# A helical minibinder against a Blastopirellula STAS/SEC14 domain protein

The target, a STAS/SEC14 domain-containing protein from Blastopirellula (possibly one domain of it): MVSQVDFTIEDDILVAKVSGVWRKPADSLATLQQILEKAEAEDLHQVLYLSEVTGSAPSTLEAHFLGERAAAILGPLVLGYVPVAEREAKLEESVRFITQVAQNRGLLSRQFADQTAARGWLSRQRAG

The starting binder, 63 residues long: HRSPMAEAMFETLVRLYRQAGNRRVRRLLQTMTREARADGDDDAYNLIMDARREARRQGRAAQ

Predicted starting complex, target first:
């Protein structure tokens, strides 16, 4: 289970710091649901997802499924994703695939190398 | 009796198999199958194969 999400709010952006060891899709779904619930409770629409998650990459089936569910759960939100810099290339590739699947289903999300770029992008999306 | 998550994955796979005329979709399904076999993940492999059978059944019923 991805076991911990810590929330802060900065300039109308919900910052979700996600940590733990990934084991299975159910762990990710719980995290996504917590993010939606917090965003709704605070009436926020921009999420900065800071991932410190480690562990094995999901299988291709699992990654495709997660992309579909991310779009379904987080659909009303705008998501900027920033990974931990020292993650394995295979996990990074899987997140890129998950993001692409979610984007194809209408989630306005993007992966960034650093928080500054992500925050700038999120601020521009809020202008609508 | 599948869990709700396994049922949702099954439905996703059925949709993909019904789109297998698309080469990109075929390659994706092949990758999923190879991974399940390589990992010894019998549950995933069986789910993929069940979904293929179901998609073929649905295609015949629609004829």
């Amino acid at each position: 289970m991805v076991s911990q999400v810590d929330f802060t709010i900065e300039d109308d952006i919900l910052v979700a710091k996600v940590s733990g060891v990934w084991r299975k899709p159910a762990d990710s779904l719980a995290t996504l649901q917590q993010i939606l619930e917090k965003a709704e409770a605070e009436d926020l629409h921009q999420v900065l997802y800071l991932s410190e998650v480690t562990g094995s990459a999901p299988s291709t089936l699992e990654a495709h499924f997660l992309g579909e569910r991310a779009a379904a759960i987080l659909g009303p939100l705008v998501l900027g994703y920033v990974p931990v810099a020292e993650r394995e290339a295979k996990l990074e590739e899987s997140v890129r695939f998950i993001t692409q699947v979610a984007q194809n289903r209408g989630l306005l999300s993007r992966q960034f190398a650093d928080q500054t770029a992500a925050r700038g992008w999120l601020s521009r999306q809020r202008a609508g | 009796h599948r869990s709700p998550m396994a049922e949702a994955m099954f439905e996703t796979l059925v949709r993909l198999y019904r789109q297998a005329g698309n080469r990109r979709v075929r390659r994706l399904l092949q990758t999923m199958t190879r991974e399940a076999r390589a990992d010894g993940d019998d549950d995933a492999y069986n789910l993929i194969m069940d979904a293929r059978r179901e998609a073929r059944r649905q295609g015949r019923a629609a004829q």

The site centres on a target helix carrying Thr60, Leu61, Glu62, His64, Phe65 and Glu68, with Pro25 and Ala26 alongside. The binder lays its first helix across Leu61, His64, Phe65 and Glu68, while its second meets the Thr60 end. All structures and binding outcomes here are computed predictions, with no measured affinities behind them.

Each variant is made from, and compared with, the best design so far, called the template. Swaps are always in the binder.

## The helical face and a connecting loop

The first variant has asparagine in place of Met9, proline in place of Leu13 and lysine in place of Arg15. In the template, Met9 lies against the target's Glu62 and Phe65, Leu13 meets its Leu61, and Arg15 forms a salt bridge with its Glu68. The combination is predicted to impair binding severely, and no reliable pose emerges. Proline may disrupt the helix and asparagine may suit the nonpolar surface poorly, but their effects cannot be separated.

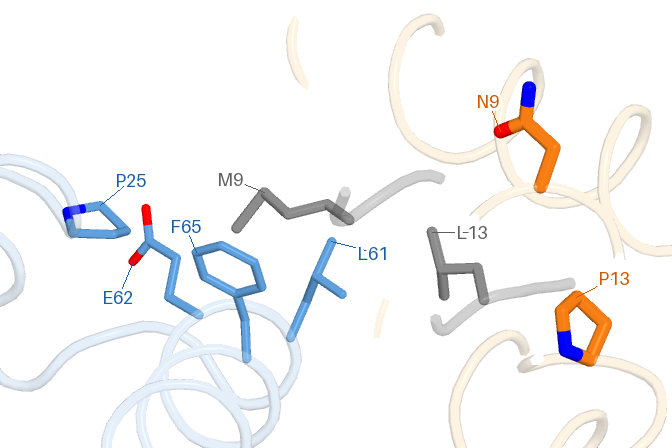
Asparagine at 9 and proline at 13, overlaid on the template's pose near target Pro25, Leu61, Glu62 and Phe65, with old side chains gray, new ones orange and target residues blue. Here and below, any dashes link polar atoms that lie close in one sampled model; the text follows the consensus of the predictions, so the two can differ.

Next come lysine in place of Leu16, leucine in place of Met32 and methionine in place of Glu35. Leu16 rests on the target's His64, Met32 covers its Thr60, Leu61 and His64, and Glu35 hydrogen-bonds to both the side chain and backbone of its Thr60. These swaps are predicted to impair binding. The binder shifts: Lys16 reaches target Glu68 and Asn104, while Leu32 and Met35 meet target Phe97. The hydrogen bonds to Thr60 disappear, as does the one from binder Thr12 to Glu68, and the new contacts apparently fail to compensate.

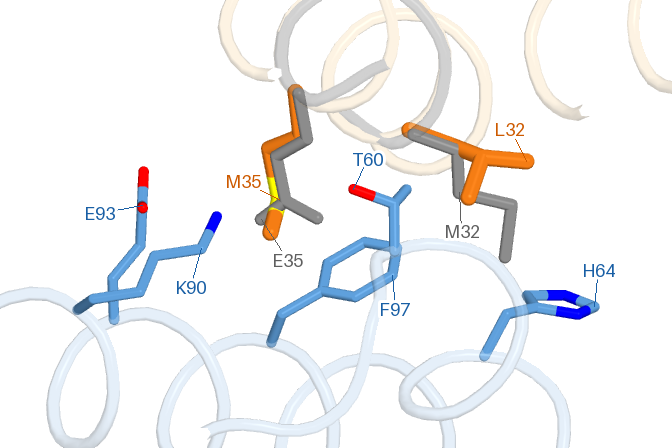
Methionine at 35 and leucine at 32, with the template overlaid on the variant's pose, near target Thr60, His64, Glu93 and Phe97.

Another variant carries tyrosine in place of Leu13, arginine in place of Leu16 and methionine in place of Leu28. The first two leucines contact the target's Leu61 and His64 respectively, while Leu28 only grazes its Thr60, His64 and Phe97. Binding is predicted to be greatly impaired, with no dependable placement of the binder. Larger side chains may crowd the interface, though no single swap can be blamed.

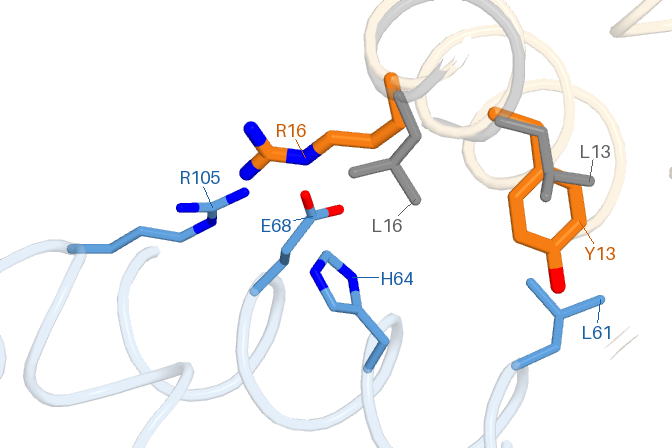
Tyrosine at 13 and arginine at 16, overlaid on the template's pose near target Leu61, His64, Glu68 and Arg105.

Aspartate in place of Asn22 alters a loop residue that has no lasting contact with the target. Predicted binding is essentially unchanged. The aspartate also stays clear of the target, which probably explains why its charge matters little.

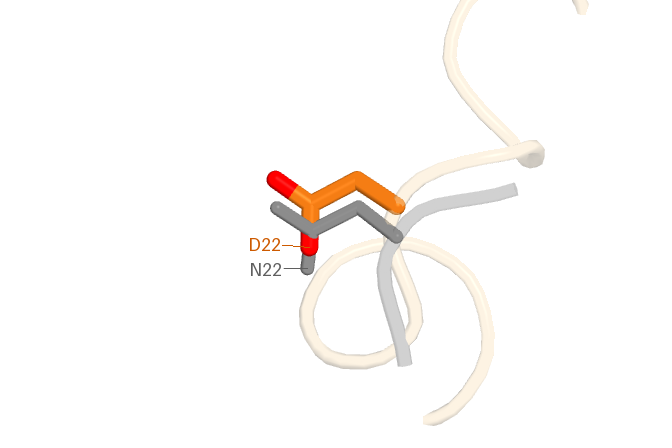
Aspartate in place of Asn22, with no target residue near enough to draw.

## The surface around target Leu61, His64 and Phe65

Alanine in place of Leu13 trims a side chain that sits against the target's Leu61. The swap is predicted neither to improve nor to impair binding appreciably. Ala13 only brushes Leu61, and binder Leu28 takes over from Met32 against target His64. The leucine's bulk at 13 appears dispensable.

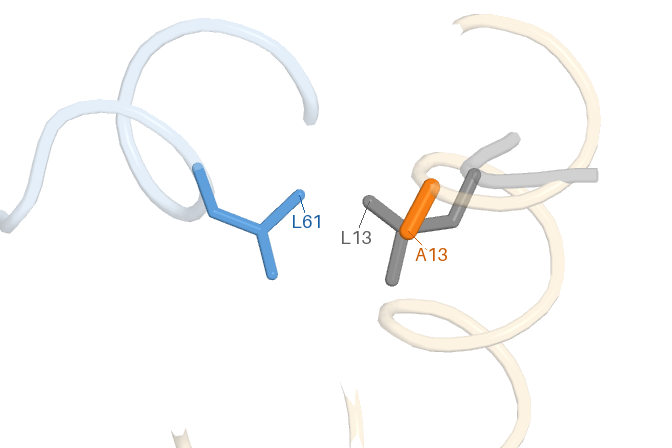
Alanine in place of Leu13, beside target Leu61.

Valine in place of Leu16 shortens a residue that rests on the target's His64. Binding is predicted to stay about the same. Val16 hardly reaches the histidine, while binder Met5 and Thr12 pick up contacts with target Leu29 and Phe65 respectively. Close packing from position 16 seems to contribute little, or is easily made up elsewhere.

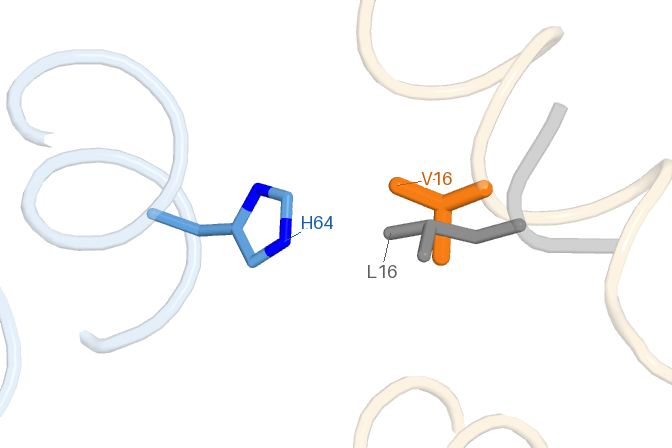
Valine in place of Leu16, beside target His64.

With leucine in place of Met9, a branched side chain replaces the flexible one lying on the target's Glu62 and Phe65. This is predicted to improve binding, and the variant becomes the template. Leu9 keeps Phe65 and exchanges Glu62 for Leu61, while binder Leu28 settles against target His64. A nonpolar residue bridging Leu61 and Phe65 plausibly buries more hydrophobic surface than one leaning toward a carboxylate.

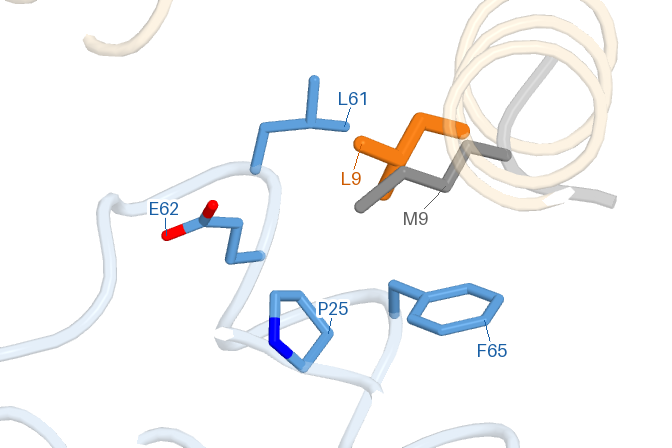
Leucine in place of Met9, among target Pro25, Leu61, Glu62 and Phe65.

## Target Thr60 and the patch around Phe65

Lysine in place of Glu35 reverses the charge of the residue that hydrogen-bonds to the target's Thr60. The swap is predicted to impair binding sharply. The binder adopts a different pose, with Lys35 just skimming target Pro58 and Ser94. Thr60 lies at the start of a helix, where exposed backbone NH groups favor a hydrogen-bond acceptor. Glutamate probably caps that helix end, which a positively charged donor cannot do.

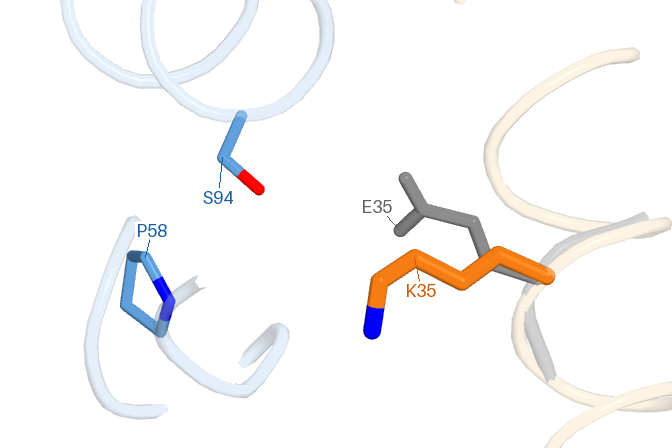
Lysine in place of Glu35, with the template overlaid on the variant's pose, near target Pro58 and Ser94.

The following variant combines isoleucine in place of Met5, methionine in place of Thr12 and alanine in place of Arg53. Met5 touches the target's Pro25, Ala26 and Phe65, Thr12 hydrogen-bonds to its Glu68, and Arg53, in the third helix, has no stable target contact. Together the swaps are predicted to improve binding, and all are carried into the new template.

Ile5 now packs against target Ala26, Leu29 and Phe65. Met12 gives up the hydrogen bond but stretches across His64, Phe65 and Glu68. Ala53 remains out of contact, and binder Leu28 loses its touch on target Phe97. Fuller nonpolar coverage around Phe65 is a likely explanation, although this variant cannot divide the credit.

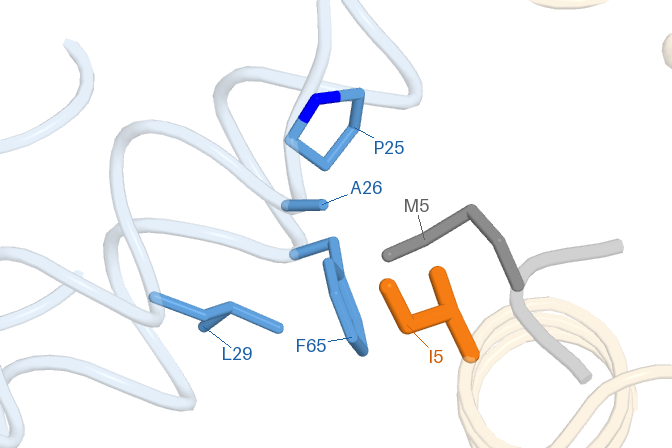
Isoleucine in place of Met5, among target Pro25, Ala26, Leu29 and Phe65.

Methionine in place of Leu9 is then paired with glutamine in place of Leu16 and glutamine in place of Ala44. Leu9 spans the target's Leu61 and Phe65, Leu16 meets its His64, and Ala44 lies at the fringe of its Leu61. Little change in binding is predicted, so the template stays. Met9 touches Leu61, Glu62 and Phe65, and Gln16 keeps His64. Gln44 hydrogen-bonds to target Ser59 and Glu62 and, along with binder Ile48, packs against Leu61. The new hydrogen bonds may merely replace bonds to water, or gains and losses among the swaps may cancel.

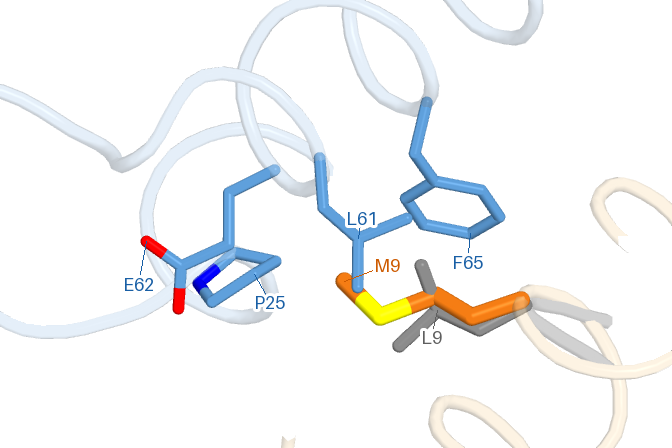
Methionine in place of Leu9, among target Pro25, Leu61, Glu62 and Phe65.

Valine in place of Met12 shortens the side chain that spans the target's His64, Phe65 and Glu68. The change is predicted to impair binding. Val12 retains only Phe65, and binder Ile5 slips from target Ala26 and Leu29 toward Pro25. Being nonpolar is apparently not enough here, and methionine's reach seems to matter too.

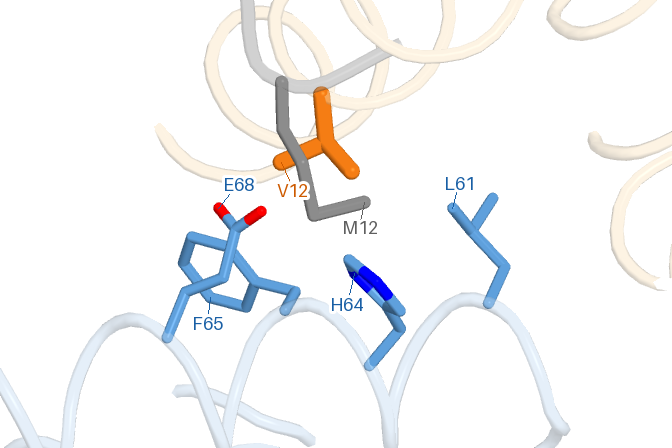
Valine in place of Met12, near target Leu61, His64, Phe65 and Glu68.

Phenylalanine in place of Leu9 puts a ring where leucine meets the target's Leu61 and Phe65. Predicted binding holds roughly level. Phe9 keeps both partners and extends to target Pro25 and Glu62, and binder Ile5 also reaches Pro25. The position evidently has room, but covering Leu61 and Phe65 may already supply most of the benefit available.

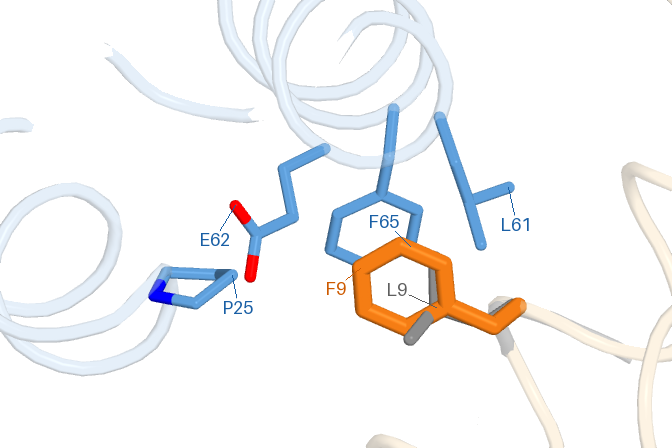
Phenylalanine in place of Leu9, among target Pro25, Leu61, Glu62 and Phe65.

## The target helix from Thr60 to Glu68

Tryptophan in place of Glu35 exchanges the carboxylate bonded to the target's Thr60 for a bulky ring. It is predicted to impair binding drastically, leaving no trustworthy pose. Tryptophan cannot accept hydrogen bonds as glutamate does, and its size may add to the difficulty.

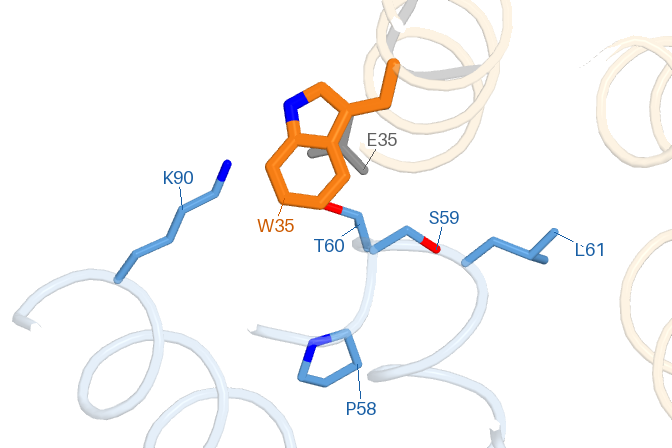
Tryptophan in place of Glu35, overlaid on the template's pose near target Pro58, Ser59, Thr60, Leu61 and Lys90.

A further variant has lysine in place of Met12, histidine in place of Arg15 and tyrosine in place of Leu16. Met12 covers the target's His64, Phe65 and Glu68, Arg15 pairs with that glutamate, and Leu16 adjoins the histidine. This set is predicted to impair binding heavily, and the binder's position becomes uncertain. A charge beside Phe65, a lost salt bridge and added bulk near His64 could each contribute.

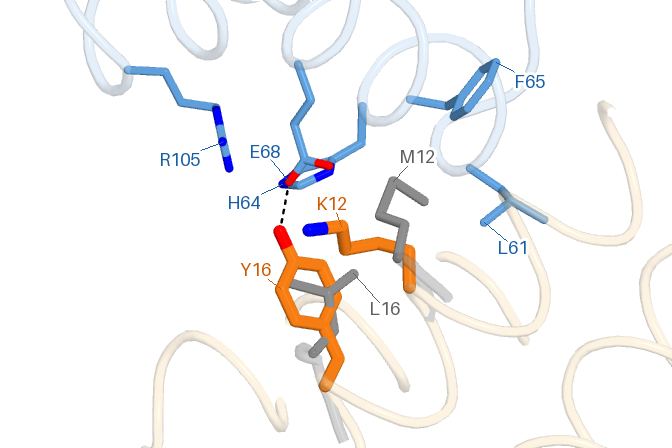
Lysine at 12 and tyrosine at 16, near target Leu61, His64, Phe65, Glu68 and Arg105.

Aspartate in place of Ile5 comes with histidine in place of Met12 and histidine in place of Glu35. Ile5 contacts the target's Ala26, Leu29 and Phe65, Met12 its His64, Phe65 and Glu68, and Glu35 its Thr60. The prediction is impaired binding.

Asp5 turns to target Lys24 and the backbone of Ala26. His12 hydrogen-bonds to His64 while still touching Phe65 and Glu68, and His35 bonds to Thr60 but not to its backbone. Binder Arg15 loses its salt bridge, and binder Thr31 leaves Thr60. The new polar contacts seem a poor exchange for those surrendered, though the cost of each swap is unresolved.

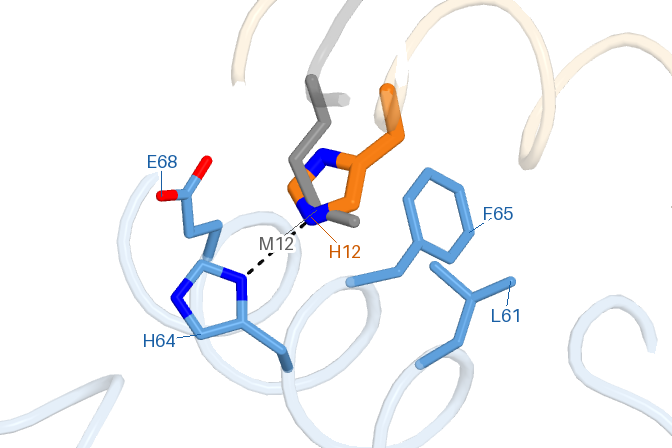
Histidine in place of Met12, near target Leu61, His64, Phe65 and Glu68.

Asparagine in place of Met12, on its own, puts a short amide where methionine lies across the target's His64, Phe65 and Glu68. Binding is predicted to be strongly impaired. Asn12 hydrogen-bonds to His64 and still touches Phe65, but it misses Glu68, and binder Ile5 loses Phe65. The hydrogen bond probably cannot repay the lost nonpolar coverage.

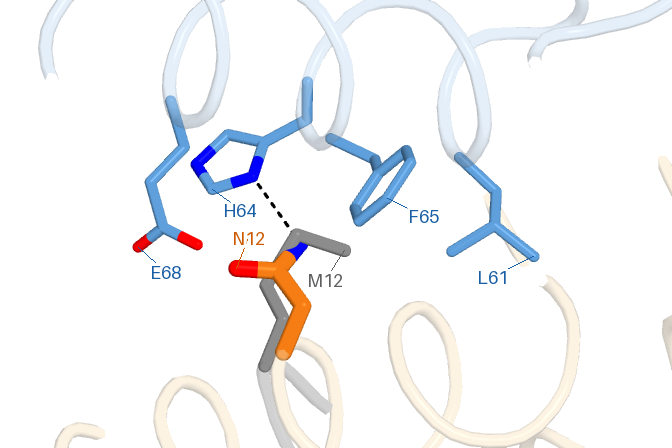
Asparagine in place of Met12, near target Leu61, His64, Phe65 and Glu68.

Alanine in place of Glu35 removes the group that bonds to the side chain and backbone of the target's Thr60. This swap is predicted to impair binding profoundly. Ala35 makes no persistent target contact, and binder Ile5 comes away from target Phe65. Since alanine adds neither bulk nor charge, the loss points to the carboxylate itself as an anchor.

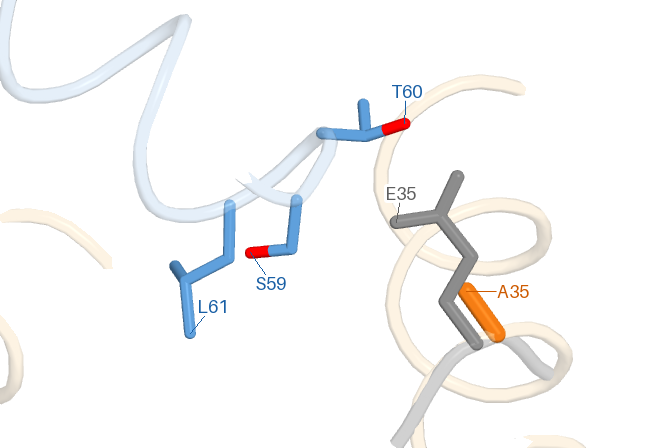
Alanine in place of Glu35, near target Ser59, Thr60 and Leu61.

## The assembled interface

The best design has isoleucine in place of Met5, leucine in place of Met9, methionine in place of Thr12 and alanine in place of Arg53. It is predicted to improve binding over the starting design, and its interface is modelled with confidence.

Its sequence: HRSPIAEALFEMLVRLYRQAGNRRVRRLLQTMTREARADGDDDAYNLIMDARAEARRQGRAAQ

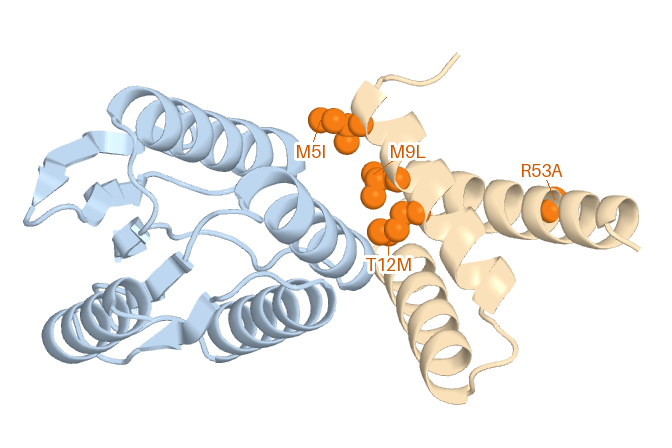
The whole final complex, with the target pale blue, the binder pale orange and side chains that differ from the start as orange spheres.

The predictions favor a binder that combines a polar anchor at target Thr60 with nonpolar coverage around target Phe65. The anchor is glutamate at binder position 35, bonded to the side chain and backbone of Thr60. Every variant replacing it fares worse, and lysine, tryptophan and alanine are each very costly alone.

Around Phe65, the predictions favor a long, flexible, nonpolar residue at binder position 12, with methionine preferred over valine and especially asparagine. Position 9 suits leucine or phenylalanine bridging target Leu61 and Phe65. Isoleucine at 5 fits against target Ala26 and Leu29, although its separate contribution is unknown. Binder Arg15, paired with target Glu68, and binder Met32, over target Thr60, Leu61 and His64, are reasonable to keep, but neither was changed alone.

Binder positions 13 and 16 tolerate smaller residues, and loop position 22 accepts aspartate. Proline within the first helix and bulky residues at 13 and 16 call for caution, as they appear only in combinations predicted to impair binding severely. Above all, the predictions argue against giving up the carboxylate at Thr60 or trading nonpolar packing on Phe65 for new hydrogen bonds.